Scientist: Which surface of the target, a nuclear transport factor 2 family protein from Alphaproteobacteria, does this nanobody cover?

The target is: MDAEAVFRIEHACARLIRHYANLNDAGRWEDVADLYTEDAIFCRPSAPDEEIHGRAAILSSFLARPGRMTCHLVTNIVVDVASDREAAAFSRIVLYQADPAPDGPVARHTLAQPLIGTFTDRLVLLKAGWRFSERRGSLTIR

The starting binder is: QVQLVESGGGLVQAEGSLRLSCLVSGDFSSIAIMGWYRQAPGKQREFVARIEPYGGKFYADSVRGRFTISKDNSKKTLYLQMGSLQPEDTAVYYCRLTSFRSYWGQGTQVTVSS

Folding the sequences together gives this model.
């Protein structure tokens, strides 16, 4: 595979990872779930040994989350390209959370101490674009 | 094509030690989770330990402090050093690699006699 094709795939996968975080922070749970393949596996960073199988079960896990304001800062994204249709990725997440403010979009509560975690991902190219076939979270620093 | 071959199992007395090895062959991404699982008779396969890309190590509560996971990239080998073994550690131990696909070894038996 030539270098330009590798660069395009790396960019597309990194964009997907960043877009996921933005959709997550927006609470757009159906859009987040649509970034997974139908038979995908998700492991929550808080329960990394528990595999959630399938897009529907993954969406249900998102809908069960307590209502909080979140900001996921995604960094240290590394994408390893296997082919024009398969990639693996690693990223670090810094997550800030706060309870919703009753009187505006800016949180009025003290931010909780941030969570530092990782995602190890498998990505595949489908007709609709790149999707997560696996997204495995873990917490590094609490 | 990735293949995993476990070795180092056997019979050991309680409080003894064993070192399991998992030789990985074939091409796989450096962005891979490697780990150990175990299955005792009549029980579900359970997590033991894993190494994430870039070195993060995680252990099940039941083995923390007694088992150490490590890898040698030059030898393509994953290790599990098991110390202070107890009869409850008796199981078939499986190596797992999750990369572009998830791969399992065939397992190695560890039997801890009291």
């Amino acid at each position: 595979m030539d270098a330009e094709a590798v660069f395009r795939i790396e960019h597309a996968c990194a964009r997907l990872i960043r877009h996921y975080a933005n959709l997550n922070d927006a609470g757009r749970w159906e859009d987040v779930a649509d970034l997974y393949t139908e038979d995908a596996i998700f492991c929550r960073p808080s329960a990394p040994d528990e595999e959630i199988h399938g897009r529907a079960a993954i969406l249900s896990s998102f809908l069960a989350r307590p209502g909080r304001m979140t900001c996921h800062l995604v960094t240290n994204i590394v994408v390893d390209v296997a082919s024009d249709r398969e990639a693996a990725a690693f990223s670090r997440i810094v997550l800030y959370q706060a309870d919703p403010a009753p009187d505006g979009p800016v949180a009025r509560h003290t931010l909780a101490q941030p969570l530092i975690g990782t995602f190890t991902d498998r990505l595949v190219l489908l007709k609709a674009g790149w999707r997560f076939s696996e997204r495995r979270g873990s917490l590094t620093i609490r | 094509q990735v293949q995993l071959v476990e070795s180092g199992g056997g019979l050991v007395q309680a409080e003894g030690s064993l070192r399991l090895s998992c030789l990985v062959s074939g091409d796989f991404s450096s962005i891979a989770i490697m780990g150990w699982y175990r299955q005792a008779p009549g029980k579900q396969r359970e997590f033991v330990a894993r190494i994430e890309p870039y070195g993060g190590k995680f252990y099940a509560d039941s083995v923390r402090g007694r088992f150490t996971i490590s890898k040698d990239n030059s030898k393509k080998t994953l290790y599990l050093q098991m110390g202070s073994l107890q009869p409850e550690d008796t199981a078939v131990y499986y190596c797992r690699l999750t990369s572009f696909r998830s791969y399992w070894g065939q397992g190695t038996q560890v039997t801890v006699s009291s």

Colleague: It covers a face of beta strands, mixing hydrophobic and charged side chains, and a neighboring loop. All structures and outcomes here are computed, not measured. Numbering runs sequentially along each chain, without an antibody scheme. Each mutant is made from the best binder so far, the template.

Scientist: Is I33T/R50F/Y54T a gain-of-affinity combination?

Colleague: No, predicted affinity falls sharply. In the template, Ile33 rests on target Thr120 and Arg136, Arg50 forms a salt bridge with target Asp49, and Tyr54 lies against target Phe90. The mutant cannot be placed reliably. Losing both charge and hydrophobic surface may explain that, but no single substitution can be blamed.

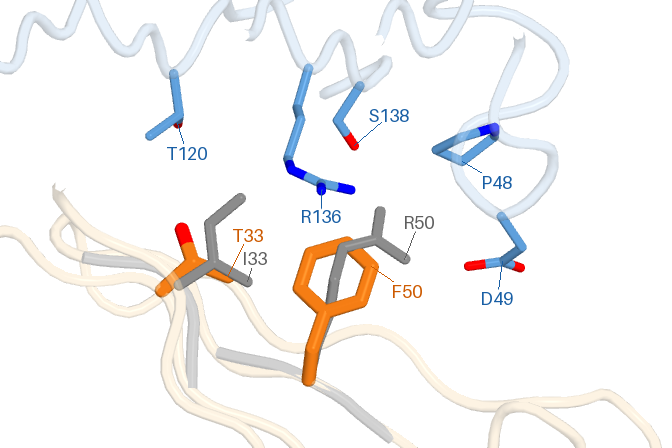
R50F and I33T are overlaid on the template's pose near target Asp49, Thr120 and Arg136, with old side chains gray, new ones orange and target residues blue. Dashes in these pictures mark polar contacts in a single prediction; the text follows the consensus of the predictions, so the two can differ.

Scientist: I only have budget for mutants that improve binding. Does F28Y/G56E qualify?

Colleague: It qualifies; predicted binding goes up, and this becomes the template. Position 28 in CDR1 makes no lasting contact either way. In CDR2, Gly56 makes none either, but Glu56 forms a salt bridge with target Arg92 and a hydrogen bond to target Thr140. That added reach plausibly helps, though the substitutions are not tested separately.

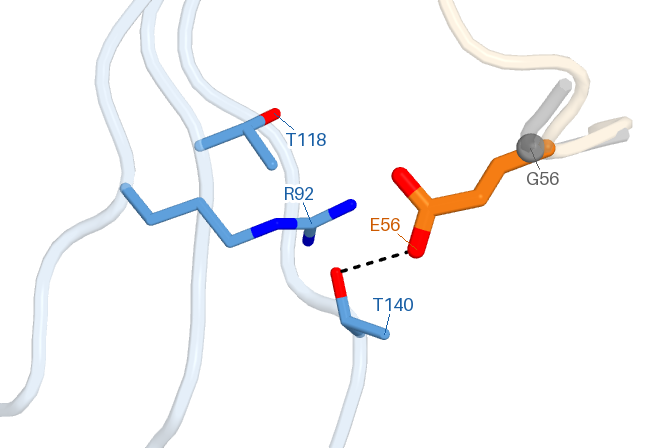
G56E is shown with target Arg92, Thr118 and Thr140.

Scientist: Does the binder hold the target better with I31V/I33N/S102Y?

Colleague: No, about the same in the prediction, so the template stays. The shorter Val31 loses touch with target Val79 and Asp80. Asn33 gives up target Arg136 but hydrogen-bonds to target Thr120, and Tyr102 bonds to target Glu134. Binder Phe100 loses its backbone bond to target Arg122. The gains and losses may cancel.

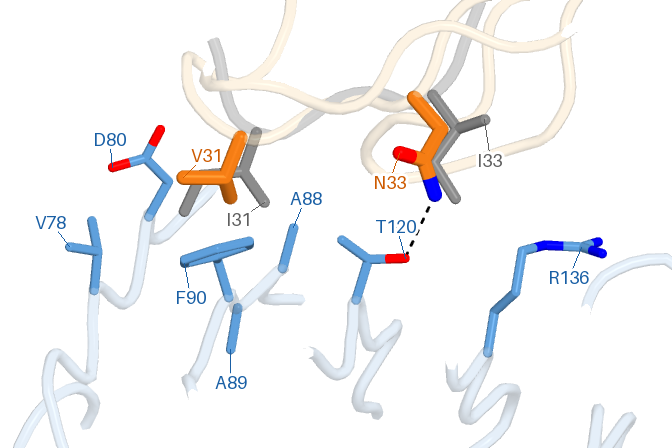
I31V and I33N are shown with target Val78, Asp80, Phe90, Thr120 and Arg136.

Scientist: Does S99R reduce binding?

Colleague: Yes, it greatly reduces predicted binding. Ser99 in CDR3 only grazes target Arg122, and with arginine there, no dependable complex emerges. A long, positive side chain probably lacks room or is repelled by that target arginine. Light contact does not mean a position is free to change.

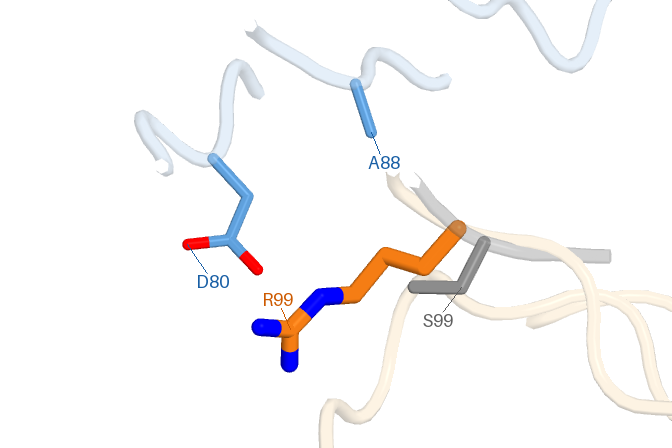
S99R is shown with target Asp80 and Ala88.

Scientist: Will the target be bound less tightly after S30H/Y54F/R96W?

Colleague: Yes, less tightly, as modelled. His30 keeps the hydrogen bond to target Asp80, and Phe54 still meets target Phe90. Trp96 leans on target Arg136, removing a like-charge pairing but sacrificing the salt bridge to target Glu51. Binder Arg50 also loses its bridge to target Asp49. Those losses at the acidic loop may outweigh new contacts elsewhere.

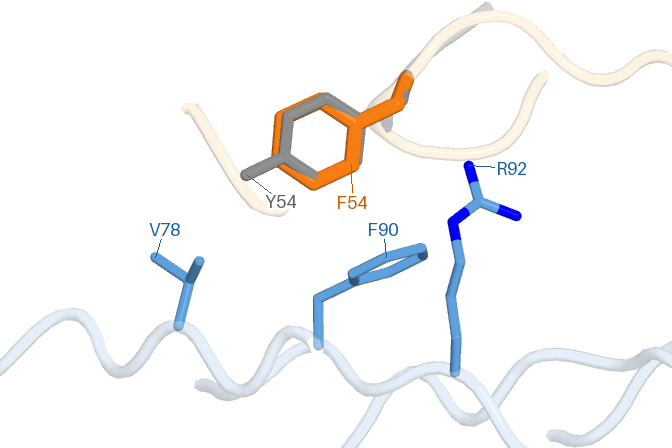
Y54F is shown with target Val78, Phe90 and Arg92.

Scientist: Is T98I a gain-of-affinity substitution?

Colleague: Yes, predicted affinity improves, and it joins the template. Thr98 in CDR3 only brushes target Arg122, Glu134 and Arg136, whereas Ile98 settles against the last of these. Arginine has a hydrocarbon stretch beneath its charged tip, which likely suits a nonpolar neighbor. Here the credit belongs to one substitution.

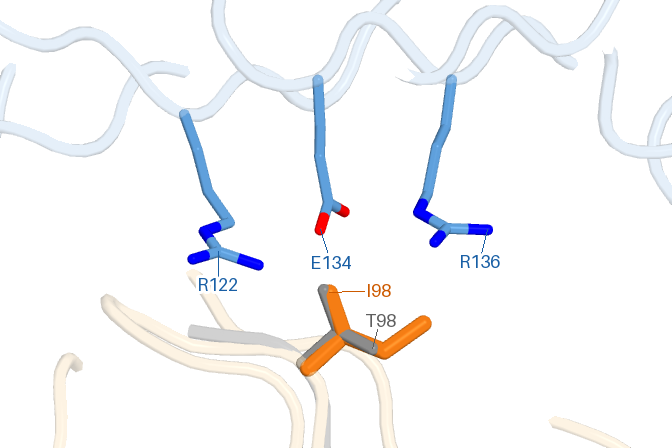
T98I is shown with target Arg122, Glu134 and Arg136.

Scientist: Does R50E/P53A/S102G earn a place in my budget?

Colleague: It doesn't; computed binding drops steeply, leaving no trustworthy arrangement. Glu50 would put a negative charge where Arg50 pairs with target Asp49, and Ala53 removes the ring that sits on target Phe90 and Thr120. Ser102 hardly meets the target, so the CDR2 substitutions are the likelier causes.

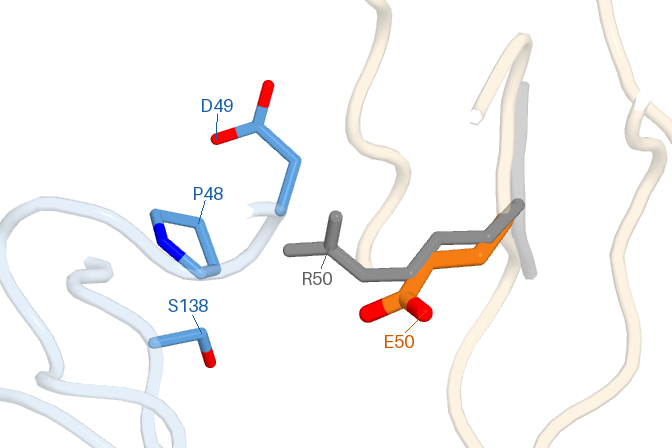
R50E is shown with target Pro48, Asp49 and Ser138.

Scientist: Is binding better with S29G/F100L?

Colleague: No, it is predicted to be about the same, and neither is kept. Gly29 loses the hydrogen bond to target Asp80, but binder Ser30 picks one up. Leu100 covers less than phenylalanine, yet retains target Ala82 and Ala87 and the backbone bond to target Arg122. The neighboring serines seem able to cover for each other.

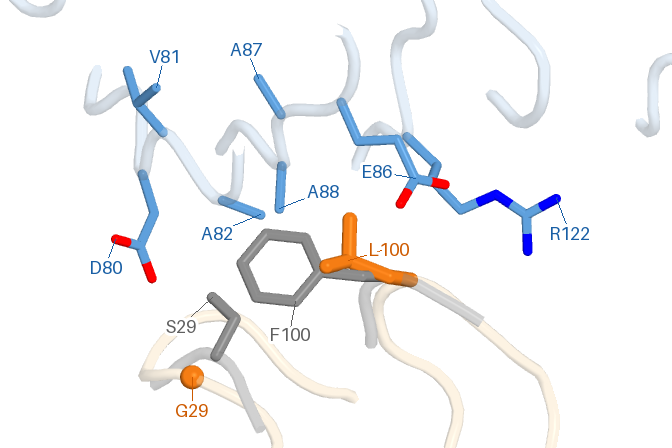
F100L and S29G are shown with target Asp80, Ala82, Ala87 and Arg122.

Scientist: Does Y54H/E56Q weaken binding?

Colleague: Yes, the prediction is weaker. His54 keeps target Phe90 and adds target Thr118, while Gln56 trades contact with target Thr140 for a hydrogen bond to the backbone of target Leu139. These contacts don't readily explain the decline, although a smaller ring or the lost negative charge could matter.

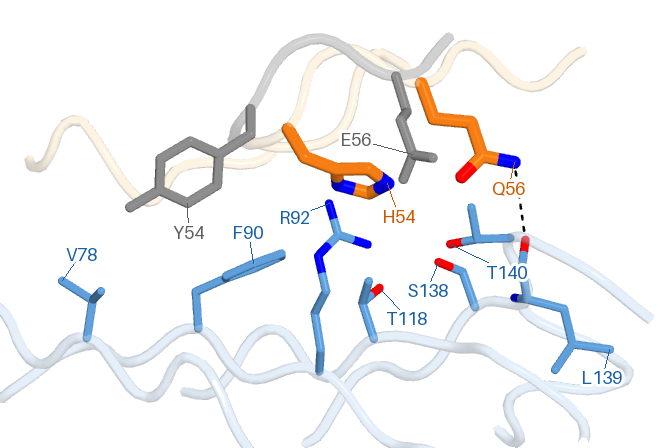
Y54H and E56Q are shown with target Phe90, Thr118, Leu139 and Thr140.

Scientist: Will the target be held less tightly after P53D/S102I?

Colleague: Yes, a looser hold is expected. Asp53 keeps proline's partners and adds a hydrogen bond to target Thr120, and Ile102 meets target Glu134, but binder Glu52 loses its bond to target Thr118. Burying a charge beside target Phe90, or giving up proline's rigidity, may cost more than the new contacts return.

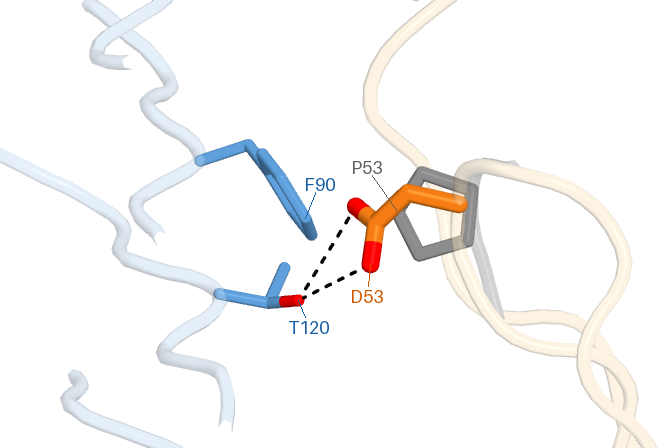
P53D is shown with target Phe90 and Thr120.

Scientist: Does A32Y/F58K/F100L bring a gain in affinity?

Colleague: Yes, modelled affinity improves, and all three enter the template. Phe58 in CDR2 only skims the target, whereas Lys58 hydrogen-bonds to target Ser138 and the backbone of target Leu139. Position 32 makes no stable contact before or after, and Leu100 stays on the target's alanines. Binder Ser30 gains bonds to target Asp80, while binder Glu52 loses one to target Thr118. Lys58 is a plausible contributor, but its effect is not isolated.

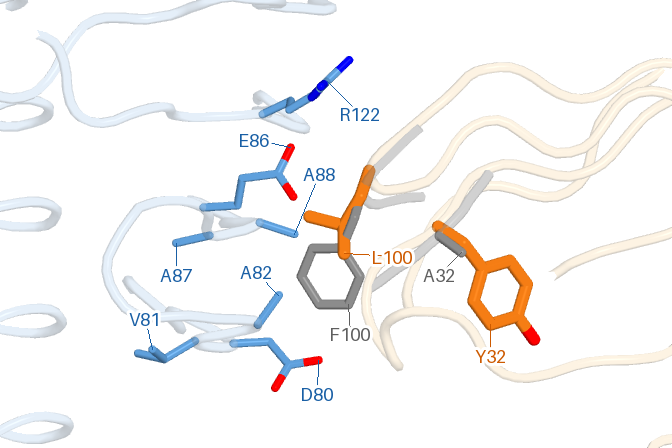
F100L and A32Y are shown with target Ala82, Ala87, Ala88 and Arg122.

Scientist: If I pay only for improved binding, does Y54P/L100E/R101L qualify?

Colleague: It doesn't; predicted binding goes far down, with no credible complex to inspect. Pro54 removes the aromatic partner of target Phe90, Glu100 would bring charge onto the target's alanine patch, and Leu101 cannot replace Arg101's salt bridge to target Glu86. Any of these could hurt.

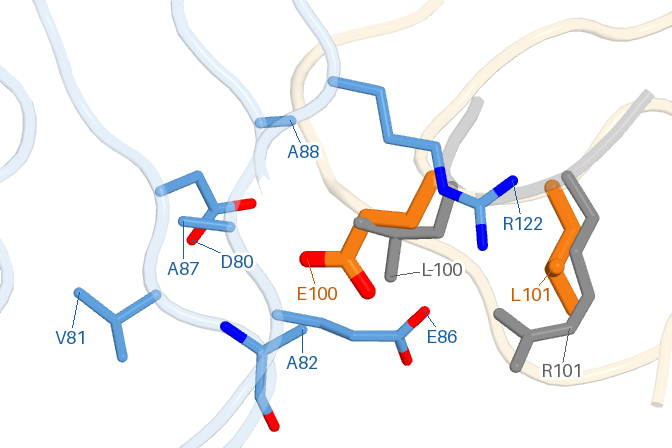
L100E and R101L are overlaid on the template's pose near target Ala82, Glu86, Ala87 and Arg122.

Scientist: Does the binder do better with Y54R/S99D/R101S?

Colleague: No, much worse by prediction, and its placement is uncertain. Ser101 again forfeits the bridge to target Glu86, and Arg54 replaces the ring against target Phe90. Asp99 might seem a match for nearby target Arg122, but any attraction fails to rescue this combination.

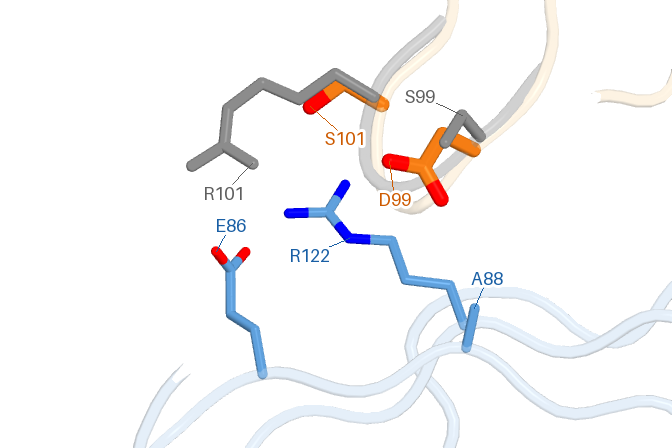
R101S and S99D are overlaid on the template's pose near target Glu86, Ala88 and Arg122.

Scientist: Does I31L/P53K reduce binding?

Colleague: Yes, computed binding falls a long way. Leu31 keeps isoleucine's partners and adds target Val79, but Lys53 leaves target Phe90 and Thr120 altogether. Binder Ser30 and Lys58 each lose a hydrogen bond, though binder Glu52 regains one. Replacing the compact proline may unsettle the wider interface.

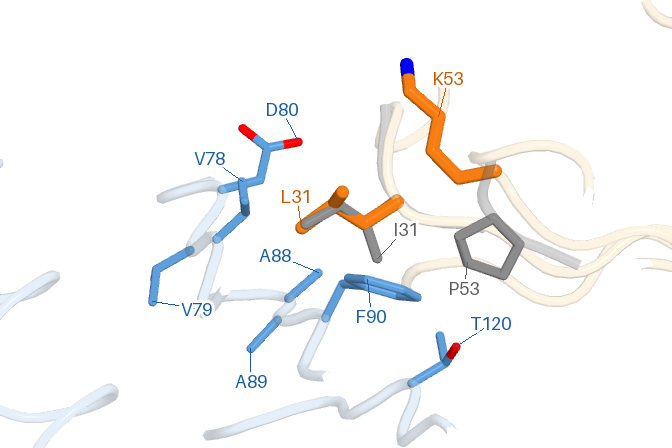
I31L and P53K are shown with target Val78, Val79, Phe90 and Thr120.

Scientist: Will binding be less tight after S29H/R50I/P53F?

Colleague: Yes, far less tight in the model. His29 swaps a hydrogen bond to target Asp80 for contact with target Ala82. Ile50 loses target Pro48 and Asp49, and Phe53 loses target Phe90 and Thr120. Hydrophobicity alone seems insufficient at these CDR2 positions, where charge and shape probably count.

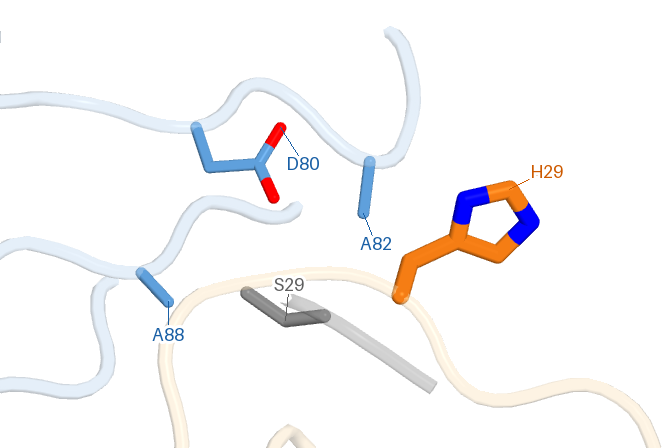
S29H is shown with target Asp80, Ala82 and Ala88.

Scientist: Is I31Y a gain-of-affinity substitution?

Colleague: No, it cuts predicted affinity severely. Ile31 nestles among target Val78, Asp80, Ala88, Ala89 and Phe90, and the tyrosine mutant finds no convincing fit. Valine and leucine both stay on this patch in their mutants, so the large ring with its polar tip is probably too much for the space.

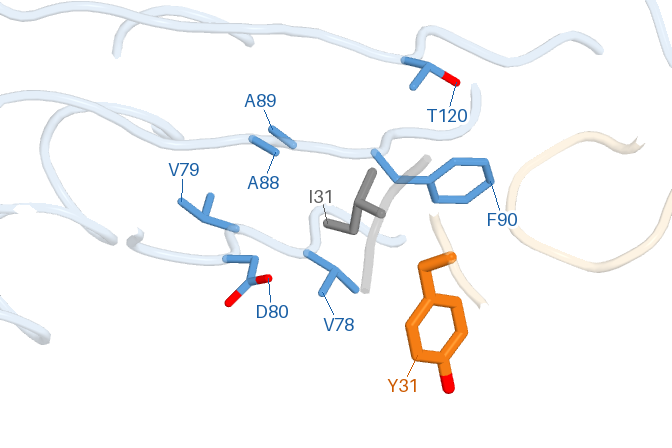
I31Y is overlaid on the template's pose near target Val78, Asp80, Ala88 and Phe90.

Scientist: Would I33D/R50I/Y54F qualify for my budget?

Colleague: It wouldn't; expected binding plunges, and the complex is unresolved. Asp33 puts charge where isoleucine lies on target Thr120 and Arg136, and Ile50 cannot pair with target Asp49. Phe54 preserves contact with target Phe90 in an earlier mutant, so suspicion falls more on the other two.

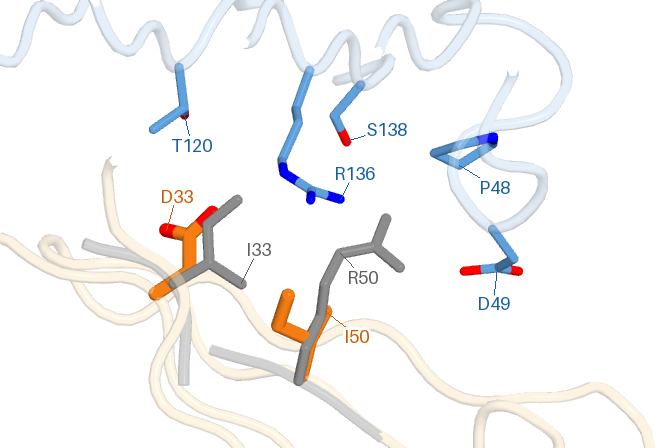
I33D and R50I are overlaid on the template's pose near target Asp49, Thr120 and Arg136.

Scientist: Is the target bound better with R50Q/E56Y/R101Q?

Colleague: No, far worse as predicted, without a reliable binding geometry. Glutamine can form hydrogen bonds but lacks the charge for salt bridges with target Asp49 and Glu86. Tyr56 also replaces the glutamate bonded to target Thr140. Losing both bridges is a likely cause.

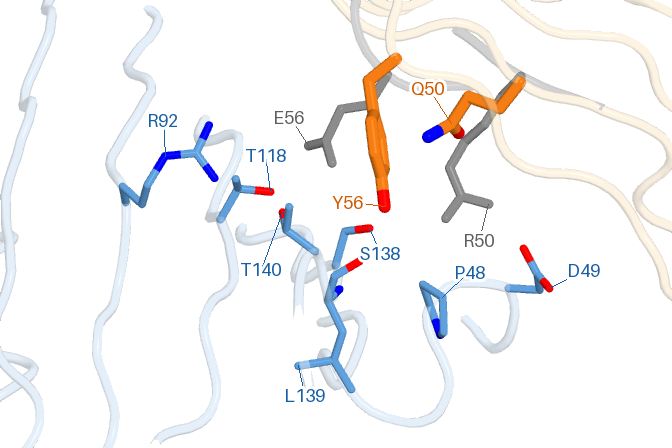
E56Y and R50Q are overlaid on the template's pose near target Asp49, Arg92 and Thr140.

Scientist: Which design comes out best overall?

Colleague: The one carrying F28Y/A32Y/G56E/F58K/T98I/F100L. It is predicted to bind far better than the start, with a confidently modelled interface.

Its sequence is: QVQLVESGGGLVQAEGSLRLSCLVSGDYSSIYIMGWYRQAPGKQREFVARIEPYGEKKYADSVRGRFTISKDNSKKTLYLQMGSLQPEDTAVYYCRLISLRSYWGQGTQVTVSS

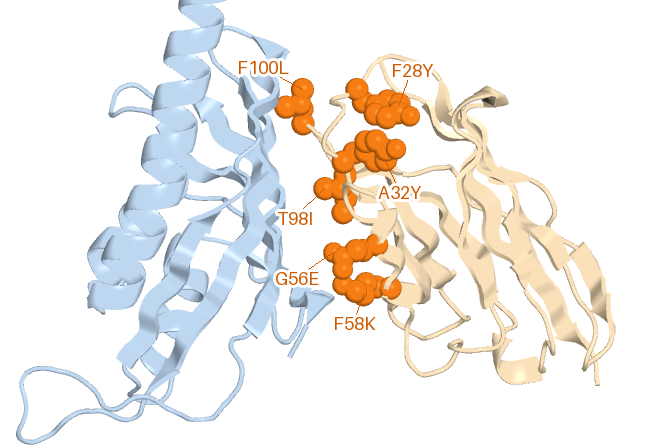
The final complex shows the target in pale blue and the binder in pale orange, with side chains that differ from the start as orange spheres.

Scientist: So what does this target want from a binder?

Colleague: The predictions favor a closely fitted hydrophobic center: aliphatic Ile31, compact Pro53 and aromatic Tyr54 around target Phe90, Ile33 and Ile98 against target Arg136, and leucine or phenylalanine at binder position 100 over the target's alanines.

Around that center, they favor binder Arg50, Arg96 and Arg101 opposite target Asp49, Glu51 and Glu86, respectively. Hydrogen bonds complete the rim, from binder Ser29 and Ser30 to target Asp80, and from binder Glu56 and Lys58 to the target strand spanning Ser138 to Thr140.

The clearest things to avoid in the binder are tyrosine at 31 and arginine at 99, each very costly alone. Every mutant that replaces Pro53 or one of those three arginines is also predicted to bind worse, although that evidence comes only from combined substitutions.